Designing a nanobody against a PaaI family thioesterase

The target was a PaaI family thioesterase from an Alphaproteobacteria bacterium.

Target sequence: MTLQLPDGYSEIVMENPFLDLVGPIYGRDNEGRIEIGLYADDRHKNPGGVVHGGLLMTLVDNLMGATIHHTVGARYAATVSLNCDFLSATKPGEWISGIGEVTRHTRSMVFIRGDIKADDRLVMSATGIFKFLDKPTTR

Starting nanobody, numbered sequentially along the chain: QVQLVESGGGLVQAGGSLRLSCAASGFTFSSYYMAWYRQAPGKEREWVAAISPDGSSTKYADSVKGRFTISRDNAKNTVYLQMNSLKPEDTAVYYCYVIGGFFYWGQGTQVTVSA

Predicted complex (target, then binder):
């Protein structure tokens, strides 16, 4: 690997063809708290030369799914709602990382928030609603 | 495909010892941090210990420091948890976990510590 990762990060082992298009994506487990990260590069740019907002949404959706699975149960959950506030632009060369936190869960629903930073700068604040499923969906 | 198979659990009296093993496959084991978690009935899964890819750095939850030792053998793709001075509070299903493996959990191994 030619890039120096922050301490404790490993490349994710999940086979996810969509994430492979934008990856590599990295994970850290800070004493039970899931973090994800990615180095932004030229593949991630929008026409204006900054990181595409859709990349940040992809990261936070994955962060939330992983956080739910890790903390509240090994059950499939589908995104019902994802609400994202884009607070600052990001650029190629920045380390994009995120932390998620389940705010509440019921038998069938999970409410979660996530923050994304570029280096130390908060660039996205998000909330999510997920629904547990009995089986994986095909979508 | 990531697979994690935990073993070595059992029934033990308080003050006893057990050594757990976790056989890993489906990823380049020596490149990854590994962790142990546990889950008691009716409780959330809790982090127990973690170890760096080359084994040089370890961290422990406060509740197990000084009693548990995490180690790894990269030639055997195996991570271990040596558990000494066991207490009834250590009763749980123990899971190993590859950091970055978010959705991959094995079936775990049951540890039961009787008074």
């Amino acid at each position: 690997m030619t890039l120096q990762l922050p301490d404790g990060y490993s490349e994710i082992v999940m086979e996810n063809p969509f994430l492979d298009l934008v990856g590599p994506i990295y994970g850290r487990d800070n004493e039970g708290r899931i973090e994800i990260g990615l180095y932004a590069d030229d593949r991630h740019k929008n026409p204006g030369g900054v990181v595409h907002g859709g990349l940040l949404m992809t990261l936070v959706d994955n962060l939330m799914g992983a956080t739910i699975h890790h903390t509240v149960g090994a059950r499939y959950a589908a995104t019902v709602s994802l609400n994202c506030d884009f607070l600052s632009a990001t650029k190629p060369g920045e380390w994009i990382s995120g932390i998620g936190e389940v705010t509440r869960h019921t038998r069938s629903m999970v409410f979660i928030r996530g923050d994304i930073k570029a280096d130390d700068r908060l660039v996205m604040s998000a909330t999510g609603i997920f629904k547990f499923l009995d089986k994986p969906t095909t979508r | 495909q990531v697979q994690l198979v935990e073993s070595g659990g059992g029934l033990v009296q308080a003050g006893g010892s057990l050594r757990l093993s976790c056989a890993a496959s489906g990823f380049t084991f020596s490149s990854y941090y590994m962790a142990w978690y546990r889950q008691a009935p009716g409780k959330e899964r809790e982090w127990v210990a973690a170890i760096s890819p080359d084994g040089s750095s370890t961290k422990y939850a406060d509740s197990v420091k000084g009693r548990f030792t995490i180690s790894r053998d990269n030639a055997k793709n195996t991570v271990y948890l040596q558990m000494n001075s066991l207490k009834p509070e250590d009763t749980a299903v123990y899971y190993c976990y590859v950091i970055g493996g978010f959705f991959y959990w094995g079936q775990g191994t049951q540890v039961t510590v009787s008074a």

All structures and binding effects described here were computed, not measured.

1. The first variant carried G100Y in the binder's CDR3, where glycine made a backbone-to-backbone hydrogen bond with target V13. Predicted affinity was essentially unchanged, so the starting design remained the running best. The binder shifted, and tyrosine lay against V13 without that bond, perhaps trading one interaction for another of similar worth.

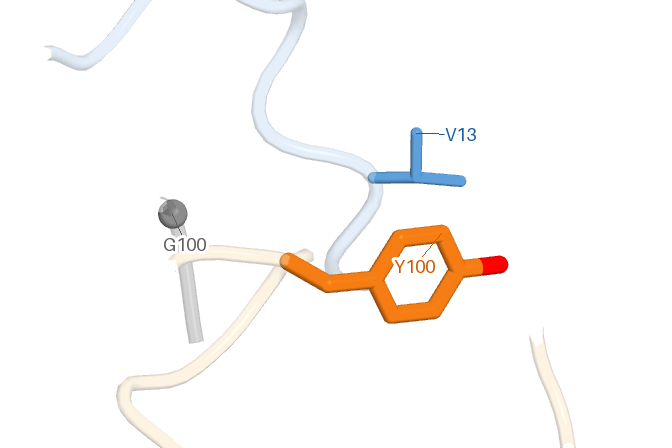
G100Y near target V13, with the old binder overlaid on the new pose, the old side chain gray, the new one orange and target residues blue. Throughout, dashed lines are the polar contacts of just the one model drawn; the discussion ignores those that don't recur across predictions.

2. Y33N in CDR1 was paired with K59A in CDR2. The tyrosine had hydrogen-bonded to target D7 and rested on G8, while the lysine only grazed target E31. The calculation strongly disfavored the pair and gave no reliable pose. Shorter side chains may have fallen short of these acidic loops, but neither mutation could be blamed individually.

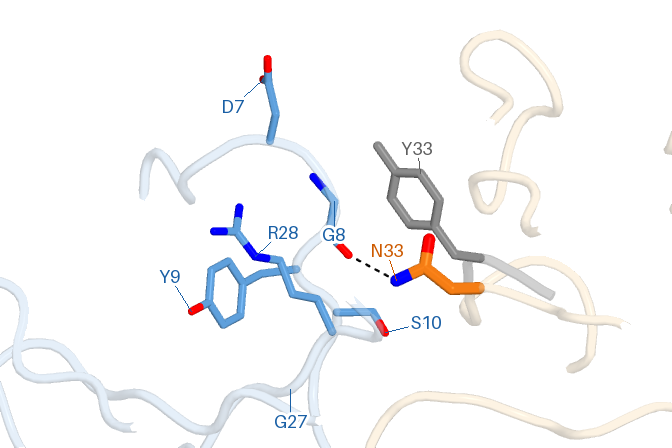
Y33N with target D7, G8, S10 and R28.

3. G101H replaced a CDR3 glycine that just brushed target V13. It was expected to reduce affinity. No dependable placement emerged, so the cause was uncertain, though the loop may have needed glycine's flexibility or small size.

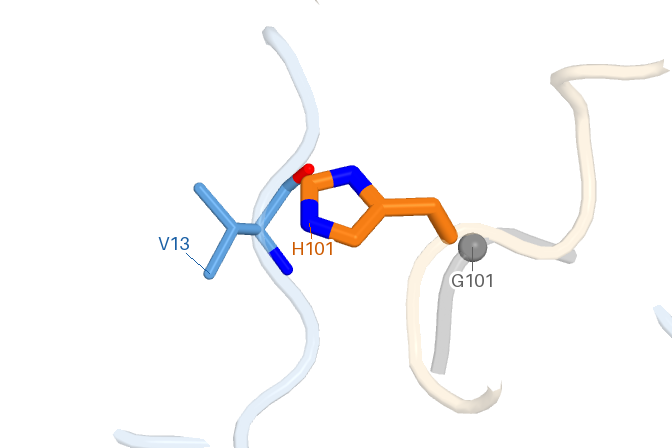
G101H beside target V13.

4. Y32I and F103Y came together. In CDR1, Y32 had touched target S10, E11 and V13 and hydrogen-bonded to the E11 backbone; in CDR3, F103 had lain against target M14, G65, A66 and H69. The result was a predicted gain, and this variant became the running best. I32 kept only V13, Y103 contacted M14, H69 and Y76, and binder F102 gained a backbone hydrogen bond with H69. CDR3 may have settled better against the target helix, although the credit could not be divided between the mutations.

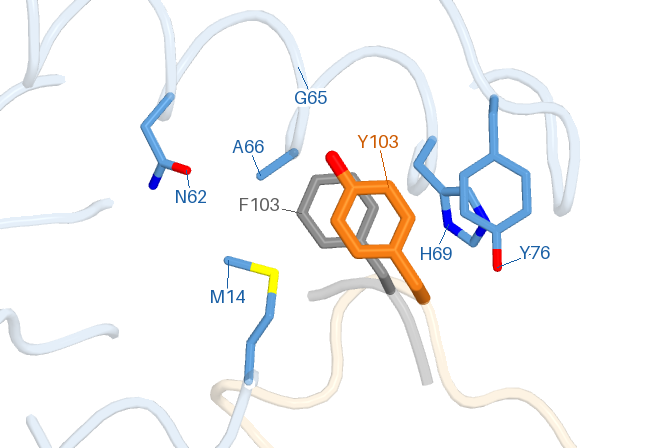
F103Y among target M14, G65, A66, H69 and Y76.

5. Y103M exchanged the ring touching target M14, H69 and Y76 for a flexible chain. The calculation was about neutral, and tyrosine was retained. Methionine leaned on H69 and formed a backbone hydrogen bond with it, while binder G100 lost its bond to target V13. The new bond may have offset the losses.

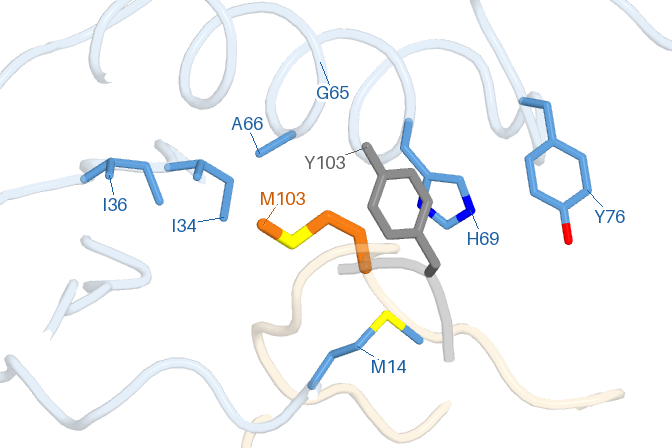
Y103M with target M14, A66, H69 and Y76.

6. Y33K was combined with F102L. Binder Y33 had rested on target G8, and F102 had sat among target I12, I34, I36 and A66, with a backbone hydrogen bond to H69. A large predicted loss followed. With no trustworthy pose and two simultaneous changes, its source was unresolved.

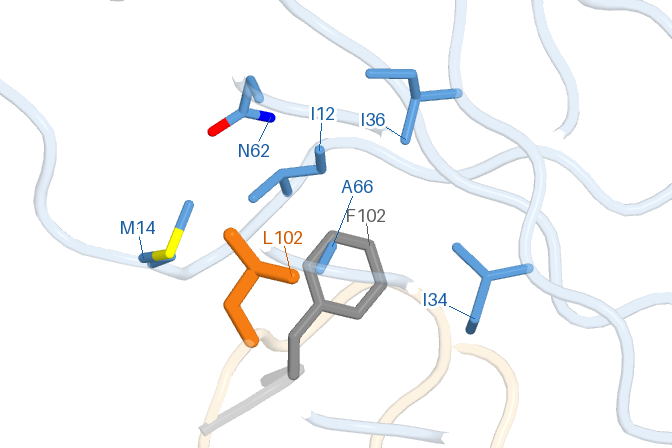
F102L overlaid on the earlier design's pose, near target I12, I34, I36 and A66.

7. A35N enlarged a CDR1 residue that had only marginal contact with target D29. Expected affinity stayed about level, and the mutation was not kept. Asparagine reached D29 and binder I99 met target I34, but binder V2 and F27 left target V13 and F102 left I34. The changes apparently cancelled out.

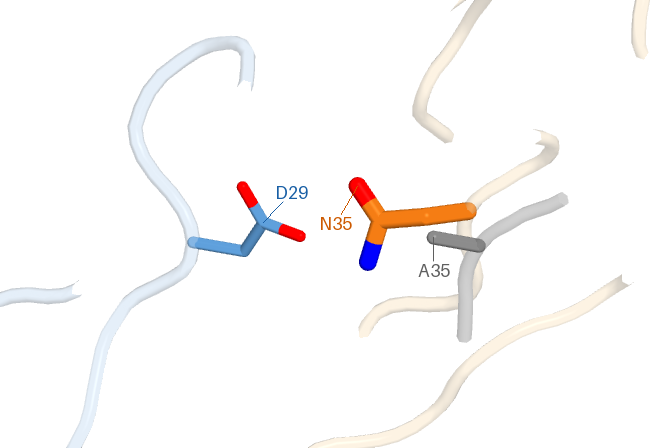
A35N next to target D29.

8. G100N put a small polar side chain on the binder glycine whose backbone bonded to target V13. It was predicted to destabilize the complex severely, and the binder could not be placed with confidence. Since tyrosine had been tolerated, size alone was an unlikely cause. Asparagine may have brought polar atoms into the interface without suitable partners.

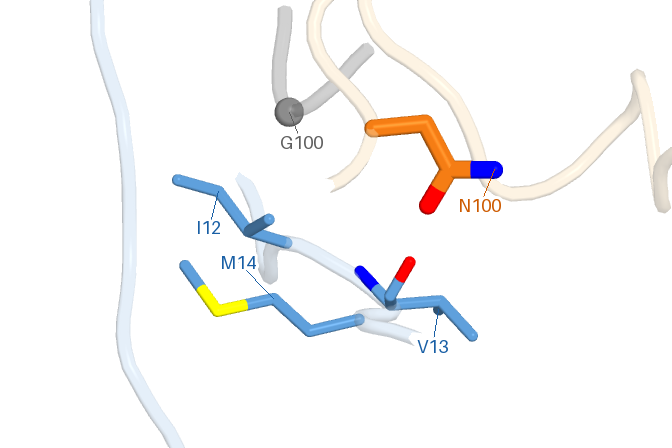
G100N with target I12, V13 and M14.

9. F27G removed a CDR1 ring that touched target V13, while Y103H altered the binder residue contacting M14, H69 and Y76. Together they were expected to reduce affinity sharply. No credible pose was found. Glycine could have loosened CDR1, or the more polar histidine could have suited its neighbors poorly.

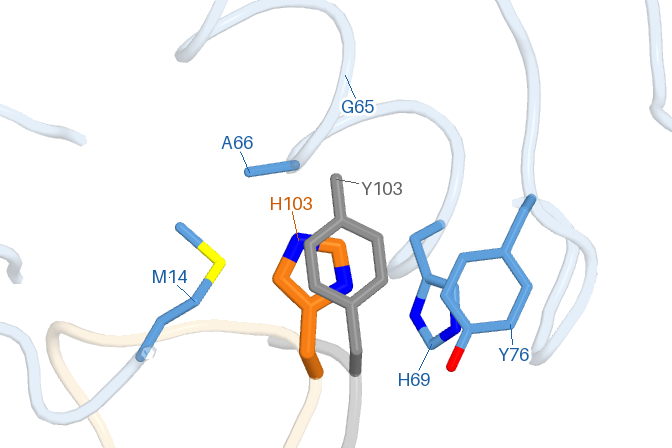
Y103H overlaid on the earlier design's pose, near target M14, H69 and Y76.

10. I99L and F102M both lay in CDR3. I99 had contacted target R28 and D29, and F102 had nestled against I12, I34, I36 and A66, with a backbone bond to H69. The calculation disfavored this variant. In a shifted pose, L99 touched target I12, G27, R28 and I34 and took over the V13 backbone bond from G100. M102 moved to H69 and Y76, and binder Y103 lost H69. Even conservative replacements thus seemed able to rearrange the loop unfavorably.

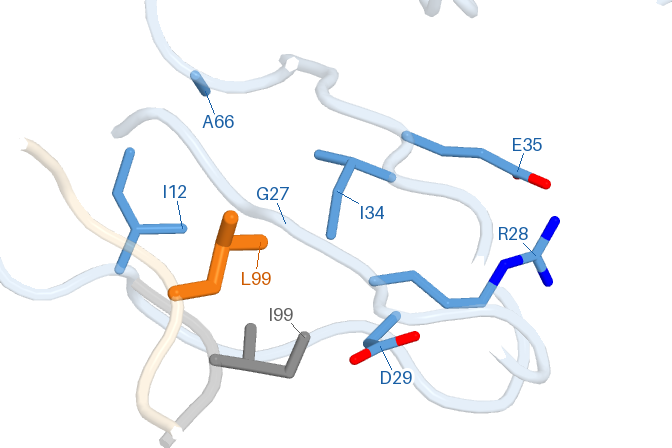
I99L among target I12, G27, R28, D29 and I34.

11. V98W enlarged a CDR3 residue that had no consistent contact with the target. It was expected to enhance affinity greatly and became the running best. Tryptophan lay against target S10 and V13 and hydrogen-bonded to S10. Binder Y33 regained target D7 and framework E44 bonded to target H105, although binder V2 and F27 left V13. The indole probably bridged a gap that valine could not, offering both a broad nonpolar face and a hydrogen-bond donor.

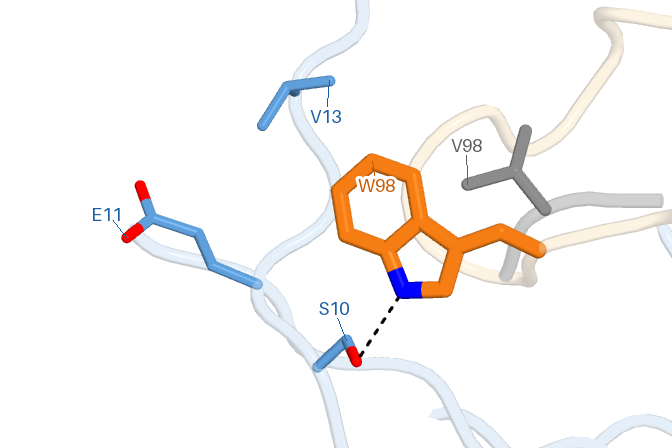
V98W with target S10, E11 and V13.

12. Y33S shortened the binder residue that hydrogen-bonded to target D7 and rested on D7 and G8. This produced a predicted loss. Serine made no lasting target contact, suggesting that a hydroxyl was useful here only when a long side chain carried it out to the loop.

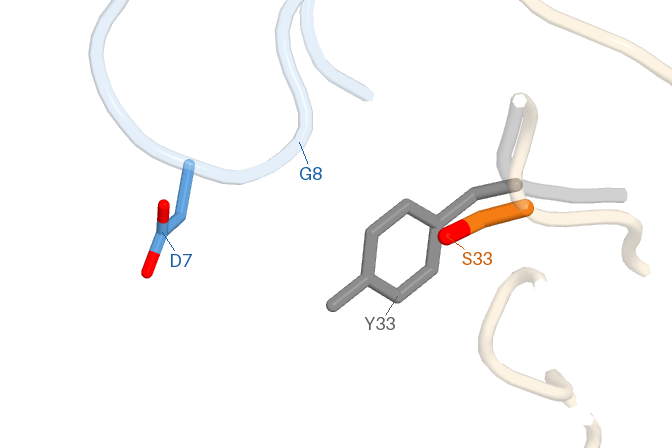
Y33S with target D7 and G8.

13. G100S added a hydroxyl-bearing side chain at the binder's backbone link to target V13. The calculation heavily disfavored it. Serine preserved the link and added a hydrogen bond to the target E11 backbone, but binder Y33 lost D7 and W98 lost its bond to S10. The new bond may have come at the expense of more valuable neighboring ones.

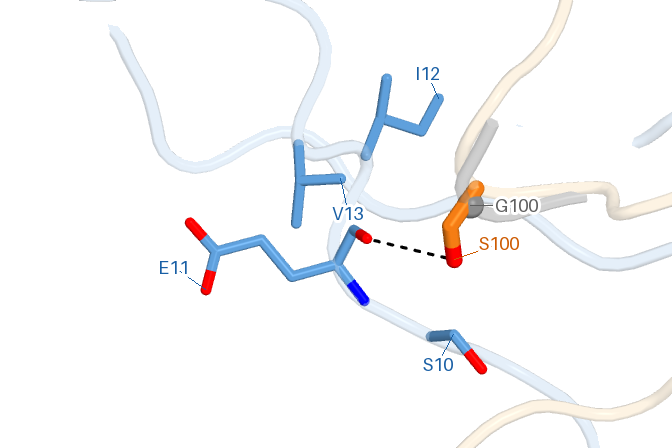
G100S alongside target S10, E11, I12 and V13.

14. I99W replaced the binder isoleucine lying against target G27, R28 and I34. It was predicted to destabilize the complex greatly, and the pose became unreliable. The rigid indole was probably too bulky for a site against the target's strands.

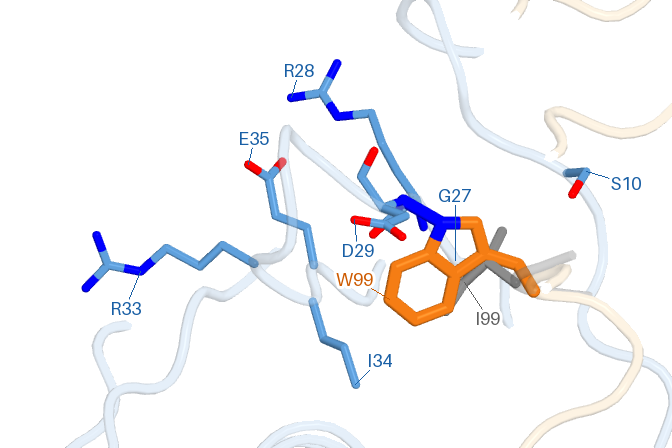
I99W near target G27, R28, D29 and I34.

15. W98S removed the binder indole that touched target S10 and V13 and hydrogen-bonded to S10. The predicted loss was large. Serine had no persistent target contact, and the bonds from binder Y33 to target D7 and from E44 to H105 disappeared. This supported the idea that tryptophan also steadied the wider interface.

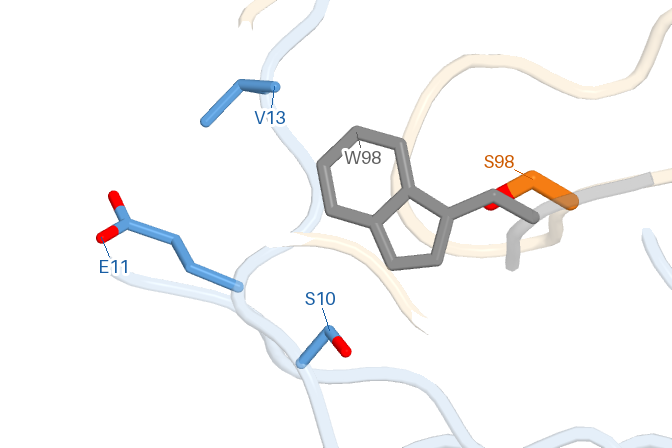
W98S with target S10, E11 and V13.

16. F102G deleted the binder ring that now sat among target I12, M14, I36 and A66. The calculation favored it, making this variant the running best. Glycine only skimmed I12 and M14, but binder Y103 gained hydrogen bonds to the backbone of target G65 and A66, and E44 reached target V72. Extra room or flexibility probably let Y103 seat better, outweighing the lost hydrophobic contact.

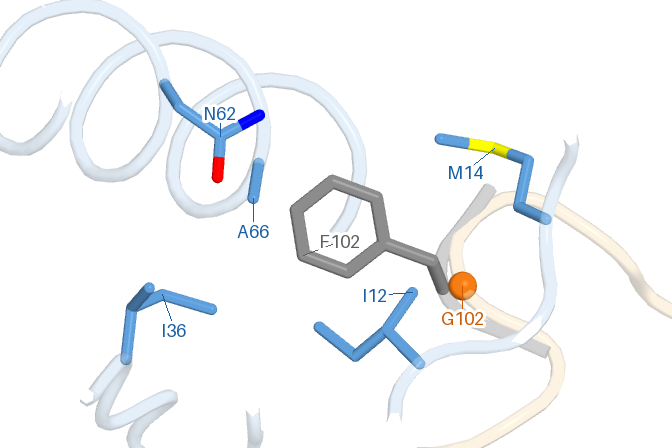
F102G with target I12, M14, I36 and A66.

17. I99A and Y103L reduced two CDR3 side chains. I99 had touched target G27, R28 and I34; Y103 had touched M14, A66, H69 and Y76 and bonded to the G65 and A66 backbone. The pair was expected to reduce affinity substantially. The binder shifted, A99 exchanged I34 for D29, and L103 kept only H69 and Y76. Poorer filling and leucine's lack of a hydroxyl could both have contributed.

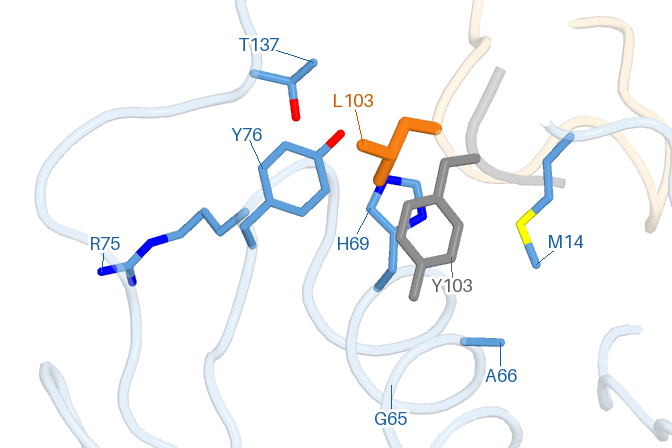
Y103L among target M14, G65, A66, H69 and Y76.

18. Y33E was paired with W98Y. Binder Y33 had contacted target D7 and G8, and W98 had contacted S10 and V13, with hydrogen bonds to D7 and S10 respectively. The calculation strongly disfavored the combination. E33 scarcely reached G8 and D29, Y98 held no regular contact, and binder K59 lost its salt bridge to target E31. Glutamate may have been repelled by nearby aspartates, and tyrosine may have lacked the indole's shape, but these effects were not separated.

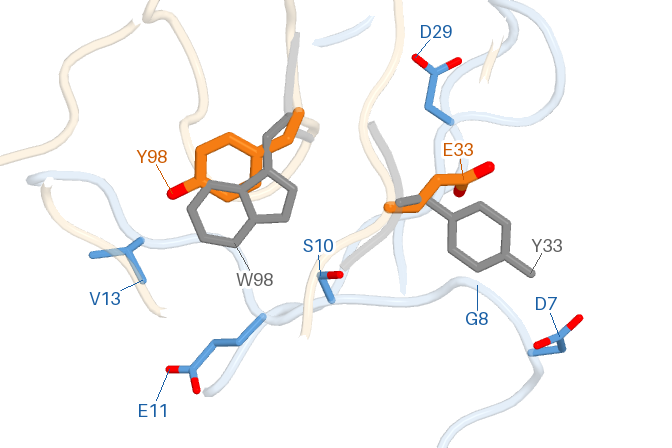
Y33E and W98Y with target D7, G8, S10, V13 and D29.

The overall best was variant 16, which carried Y32I, V98W, F102G and F103Y. It had a confidently modelled interface and was strongly favored over the start.

Final sequence: QVQLVESGGGLVQAGGSLRLSCAASGFTFSSIYMAWYRQAPGKEREWVAAISPDGSSTKYADSVKGRFTISRDNAKNTVYLQMNSLKPEDTAVYYCYWIGGGYYWGQGTQVTVSA

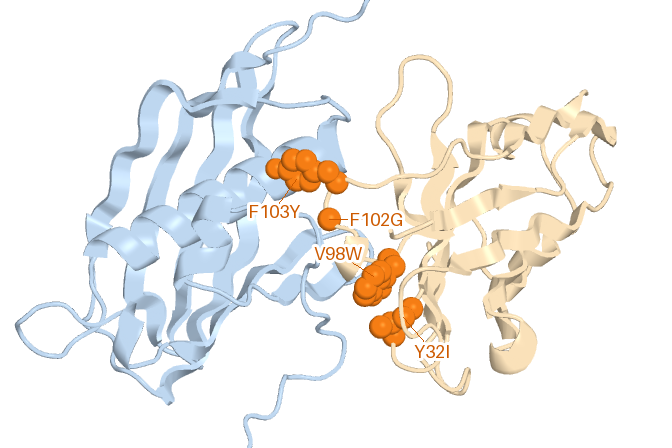
The final complex, with the target pale blue, the binder pale orange and the side chains that differ from the start shown as orange spheres.

Against this target, the predictions favored large aromatics able to hydrogen-bond at three binder positions: W98 at target S10 and V13, Y33 at D7 and G8, and Y103 at the helix bearing G65, A66 and H69. The evidence was clearest for W98, while methionine had matched Y103 in an earlier background. In CDR3 they also favored a medium-sized hydrophobic residue, I99, against target G27, R28 and I34, followed by glycines at 100 to 102, with G100 bonding to the V13 backbone.

Binder framework residues Y37, E44, W47, Y97 and W105 completed the modelled interface around target D29, E31, G32, H70, V72 and H105, though none was varied. The calculations argued against serine at 33 or 98, tryptophan at 99, small polar side chains at 100 and histidine at 101. They also cautioned against judging a residue by its own contacts alone, since removing the ring at 102 was favored while adding a hydrogen bond at 100 was not.